# Side-chain swaps in an antibody Fv against TusB

Target, the sulfurtransferase complex subunit TusB from Candidatus Lokiarchaeota: MQEKKKIVYLYGFSHTNDAKFDILFEIIQEHSQLNIDMIIIFLHDGVIGTSKRTLTTEKLRNLLNLPISVYALIPDIKARGMDPKTLNDKVKGIGYDQLVDVLVESEKIVSWM

Starting Fv, numbered sequentially along each chain: VH: QVQLVQSGAEVKKPGASVKVSCKASGYSLKLFDVSWVRQAPGQGLEWMGVIRAGGSTHYAQKLQGRVTMTTDTSTSTAYMELRSLRSDDTAVYYCARDVNFNANVWGQGTTVTVSS VL: DIQMTQSPSSLSASVGDRVTITCRASEDDDILVSWYQQKPGKAPKLLIYANKYLWTGVPSRFSGSGSGTDFTLTISSLQPEDFATYYCQQNRLPLTFGQGTKLEIK

The modelled site spanned helices, strands and loops of TusB. The heavy chain's CDR-H1 lay against target Lys6, Asp37, Ile39 and Asp101 to Glu105, while CDR-H2 met target Asp89 and Lys92. CDR-H3 and the light chain shared the target's stretches around Pro67 and Asp89. All structures and outcomes here came from prediction, and no binding was measured. Each variant was built on the best design so far, the working design, and compared with it.

## CDR-H3 and CDR-L1

Heavy N102I was predicted to be neutral. Heavy Asn102, in CDR-H3, had no consistent partner, whereas isoleucine rested against target Pro67. Such nonpolar contact suits a proline ring, but neither it nor a new salt bridge from light Asp29 to target Arg53 brought a net gain.

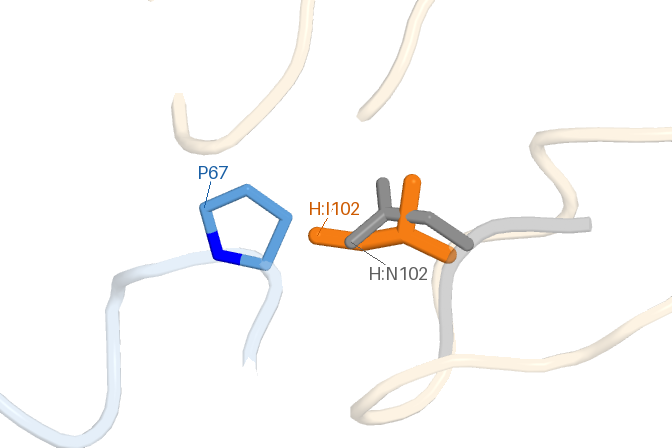
Heavy N102I beside target Pro67, with the old side chain gray, the new one orange and target residues blue. The close-ups each come from a single predicted structure, whose polar contacts are dashed; the discussion ignores those that don't recur across predictions.

Light D30G also made no appreciable difference in silico. Glycine gave up the salt bridge between this CDR-L1 aspartate and target Arg61, suggesting that the pair contributed little. Exposed charges often gain little by pairing, because water already solvates them well.

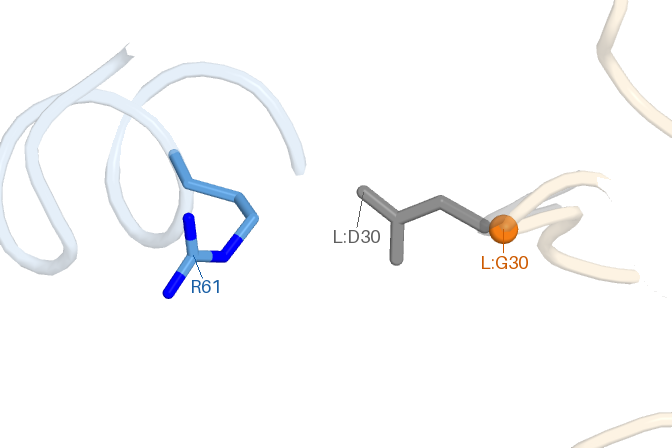
Light D30G with target Arg61.

Heavy N102K came out about level by the score. Lysine reached target Pro67 and hydrogen-bonded to the backbone of target Asn65, while heavy Asn100 lost its bond to target Leu66. Again, extra contacts did not add up to an advantage.

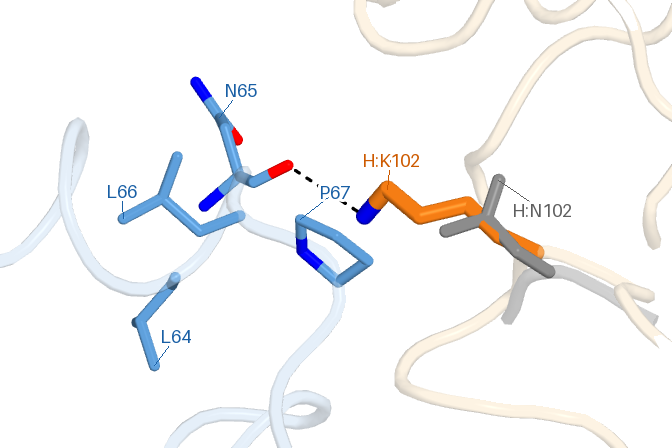
Heavy N102K with target Leu64, Asn65, Leu66 and Pro67.

Heavy F101L was predicted to bind worse. The CDR-H3 phenylalanine had lain against target Asp89 and Lys90, and leucine held neither. A broad ring probably covers this loop, including the lysine's hydrocarbon stem, better than a smaller branched group can.

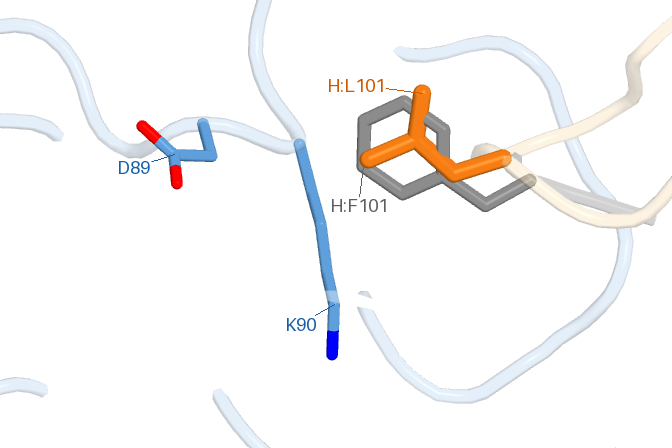
Heavy F101L with target Asp89 and Lys90.

## Polar contacts and packing across the CDRs

Heavy K30I/A53L/R97H was predicted to destabilize the complex greatly. Heavy Lys30 and Arg97 had formed salt bridges with target Asp101 and Asp37, respectively, and heavy Ala53 had sat against target Tyr71. The variant could not be placed reliably on TusB. Lost charge pairing or crowding at the tyrosine could be responsible, but the swaps were not tested separately.

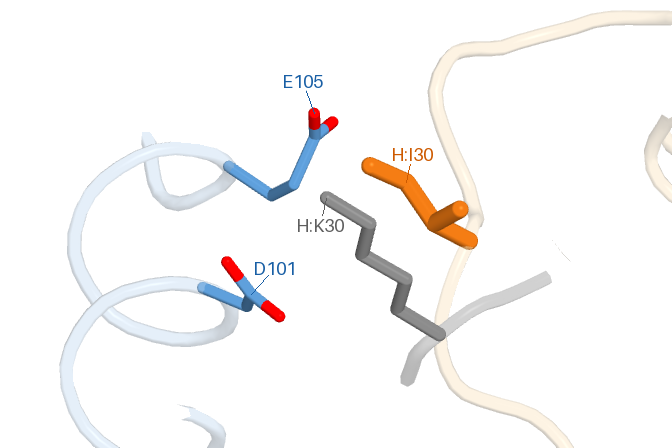
Heavy K30I with target Asp101 and Glu105.

Heavy N100L was predicted to be strongly deleterious. This CDR-H3 asparagine had hydrogen-bonded to the backbone of target Leu64 and Leu66 and leaned on target Lys90. With leucine, no trustworthy binding geometry emerged. Leucine is similar in size but cannot form side-chain hydrogen bonds, so the amide probably anchored the loop.

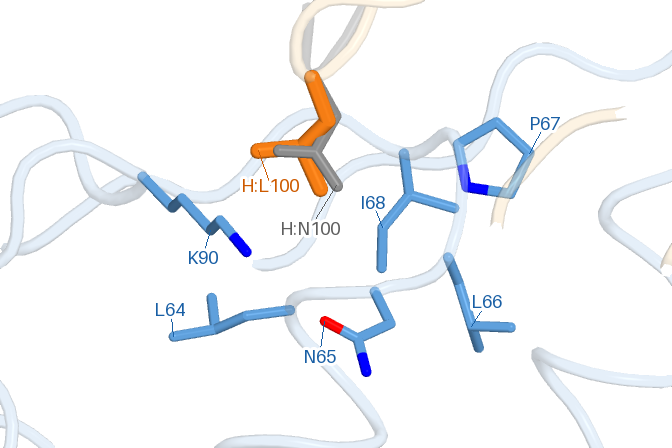
Heavy N100L with target Leu64 through Ile68 and Lys90.

Heavy L31G/R52Y/N100H underperformed badly in silico. Besides replacing that amide, it removed the CDR-H1 leucine lying on target Lys6, Ile39, Val102 and Glu105, and the CDR-H2 arginine bonded to the backbone of target Asp89. Its placement was uncertain, and with three contacting residues changed, histidine could not be judged alone.

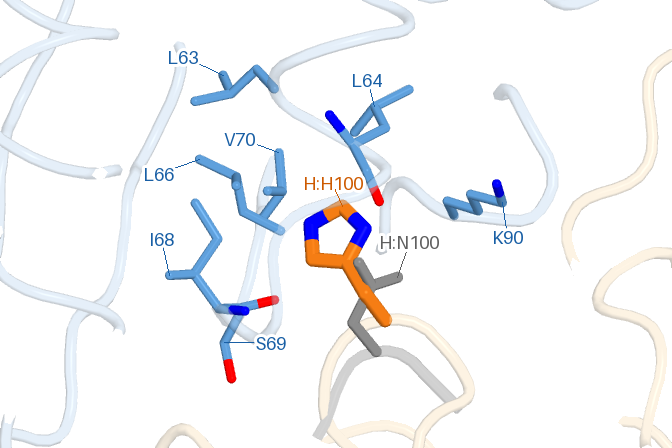
Heavy N100H with nearby target residues, including Leu64, Leu66 and Lys90.

Heavy S28R/N102V with light Y49T was far inferior by the score. Heavy Ser28 had only grazed target Glu105 and heavy Asn102 had no regular partner, but light Tyr49, a framework residue, had rested on target Pro67. Losing that ring against the proline may have mattered, although the variant gave no dependable structure and no swap was isolated. The starting Fv remained the working design.

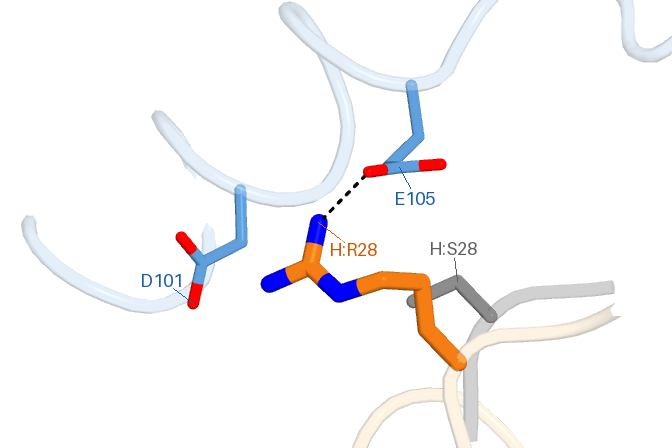
Heavy S28R with target Asp101 and Glu105.

## CDR-H1 and its surroundings

Heavy L31F was predicted to stabilize the complex and entered the working design. Like leucine, phenylalanine touched target Lys6, Val102 and Glu105 and kept a backbone hydrogen bond to target Tyr71, but it traded contact with target Ile39 for Asp101. The larger ring probably filled this space between strand and helix more fully. Heavy Gly26 also gained a backbone bond to target Lys4.

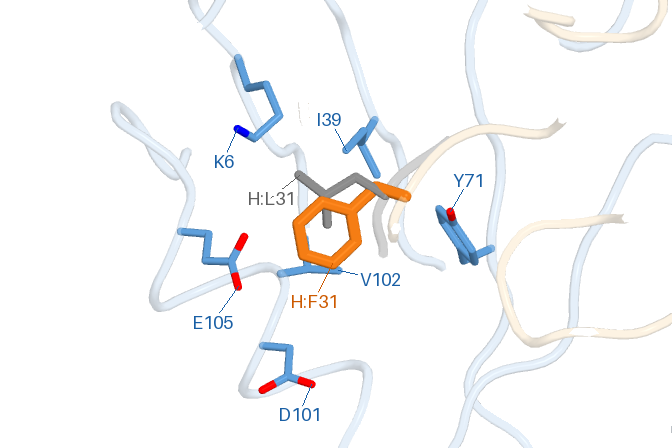
Heavy L31F among target Lys6, Ile39, Tyr71, Asp101, Val102 and Glu105.

Heavy G26R/Y27M with light L93A was predicted to bind much worse. At heavy position 26, contact with target Glu3 replaced the backbone bond to Lys4. Methionine lost the tyrosine's faint touch on target Glu3, the CDR-L3 alanine no longer reached target Asp89, and heavy Phe31 left target Lys6. Glycine allows backbone shapes that arginine disfavors, so CDR-H1 may have been distorted, but any of the swaps could have contributed.

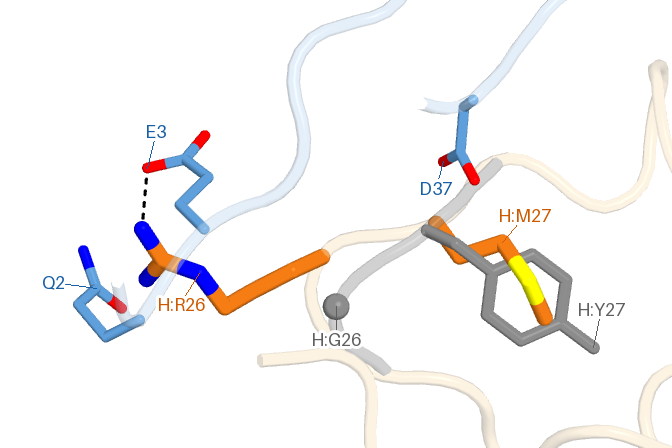
Heavy G26R/Y27M with target Gln2, Glu3 and Asp37.

## The edges of CDR-H2, CDR-H3 and CDR-L1

Heavy N102S underperformed in silico. Asparagine now brushed target Pro67, whereas serine made no lasting contact. Since isoleucine and lysine had been tolerated, serine may simply have been too short, though so faint a contact is a thin explanation.

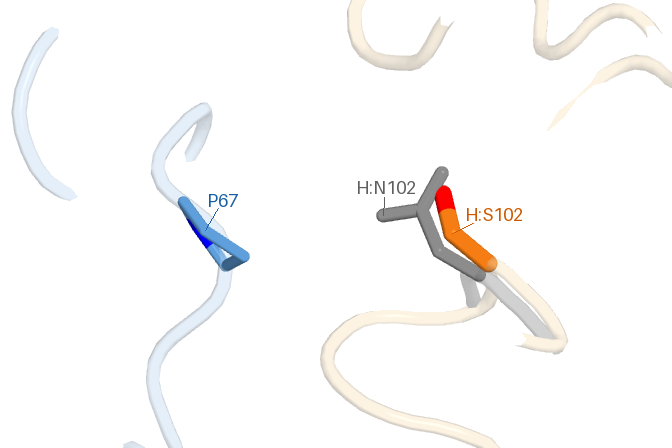
Heavy N102S with target Pro67.

Heavy G54T was predicted to be beneficial and was kept. The CDR-H2 glycine had scarcely met target Gln98, while threonine settled against target Lys92, already the salt-bridge partner of heavy Asp33. The added side chain plausibly covered more of the lysine's stem and may have stiffened the loop.

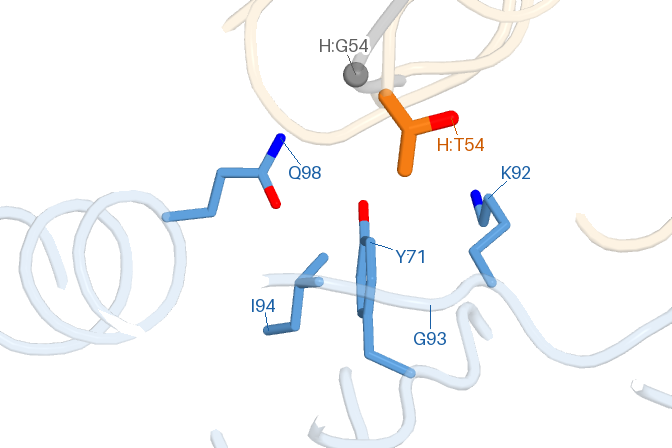
Heavy G54T with target Tyr71, Lys92, Gly93, Ile94 and Gln98.

Heavy S28A with light D30Y/L32A outperformed the working design in silico and replaced it. Light Tyr30 lay against target Arg61 in place of the salt bridge, an arrangement that suits arginine's flat charged group. Light Ala32 retained leucine's contact with target Asn65, and heavy position 28 stayed peripheral, grazing target Glu3 and Lys6 instead of Glu3 and Glu105. Heavy Phe31 and Phe32 also gained contacts with target Ser69, and heavy Asn102 closed on target Pro67. The credit belonged to the combination.

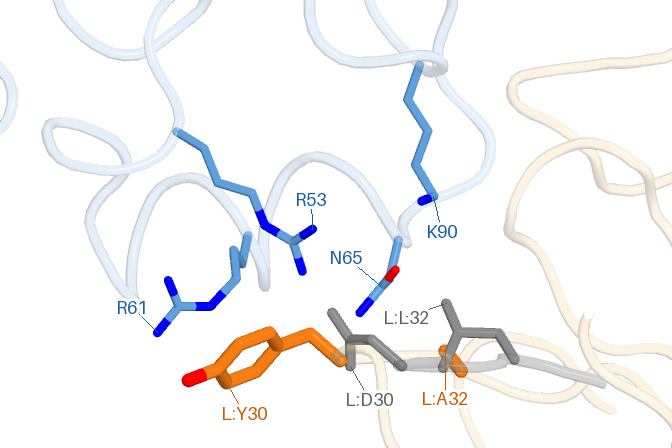
Light D30Y/L32A with target Arg53, Arg61, Asn65 and Lys90.

Heavy N102I, tried in this new background, was again predicted to be neutral and was not adopted. Both side chains sat against target Pro67, so greater hydrophobicity apparently added nothing.

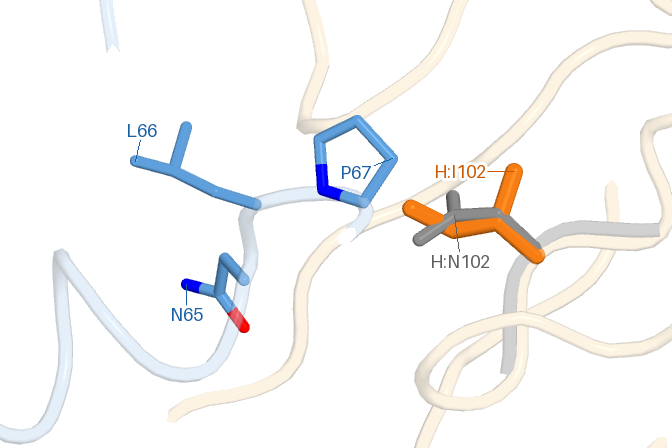
Heavy N102I with target Asn65, Leu66 and Pro67.

Heavy N104D was superior by the score and was carried forward. Neither side chain at this CDR-H3 position made a persistent target contact, and two hydrogen bonds disappeared: heavy Asn100 to target Leu66, and light Tyr49 to target Ser32. The contacts therefore did not explain the gain. Aspartate might have supported the loop's shape by pairing with heavy Arg97, but that is conjecture.

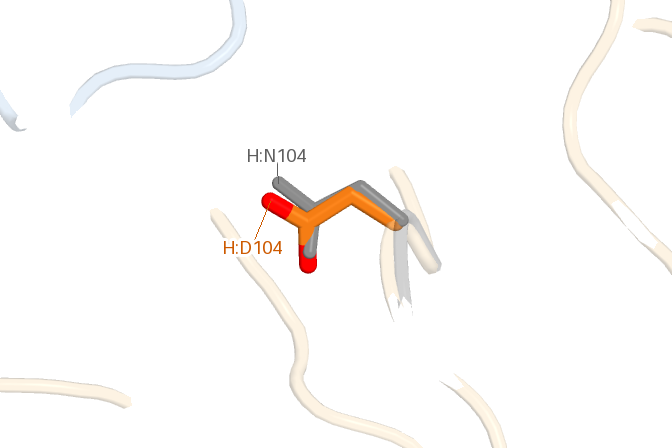
Close-up of heavy N104D, with no target residue near enough to be drawn.

## What TusB wants from a binder

The best design combined heavy S28A/L31F/G54T/N104D with light D30Y/L32A. It had a confidently modelled interface and was predicted to bind far better than the starting Fv.

Its sequence: VH: QVQLVQSGAEVKKPGASVKVSCKASGYALKFFDVSWVRQAPGQGLEWMGVIRATGSTHYAQKLQGRVTMTTDTSTSTAYMELRSLRSDDTAVYYCARDVNFNADVWGQGTTVTVSS VL: DIQMTQSPSSLSASVGDRVTITCRASEDDYIAVSWYQQKPGKAPKLLIYANKYLWTGVPSRFSGSGSGTDFTLTISSLQPEDFATYYCQQNRLPLTFGQGTKLEIK

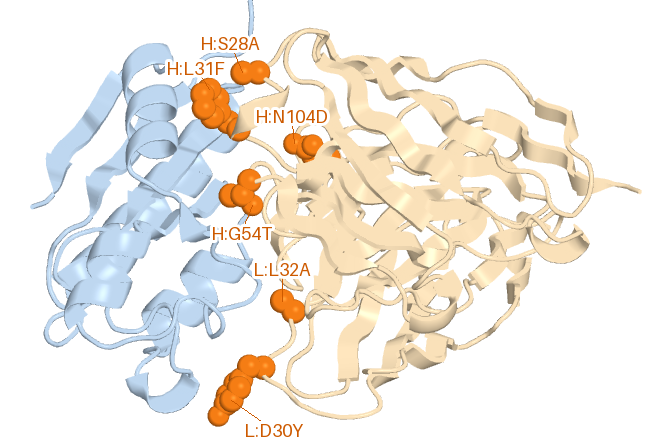
The whole final complex, with the target pale blue, the binder pale orange and side chains that differ from the start as orange spheres.

The predictions favored aromatic rings at heavy 31, between target Lys6 and Val102, and at heavy 101, over target Asp89 and Lys90. They also favored asparagine at heavy 100, bonded to the backbone of target Leu64, threonine at heavy 54 against target Lys92, and aspartate at heavy 104, which acted indirectly if its lack of contacts is a guide.

Support was less direct for light Tyr30 on target Arg61, light Tyr49 on target Pro67, and heavy Gly26 beside target Lys4. The same held for the salt bridges from heavy Lys30, Asp33 and Arg97, which in the final model reached target Glu105, Lys92 and Asp37, respectively.

The predictions argued against leucine at heavy 100 or 101, serine at heavy 102, and replacing several established contact residues at once across the heavy-chain loops.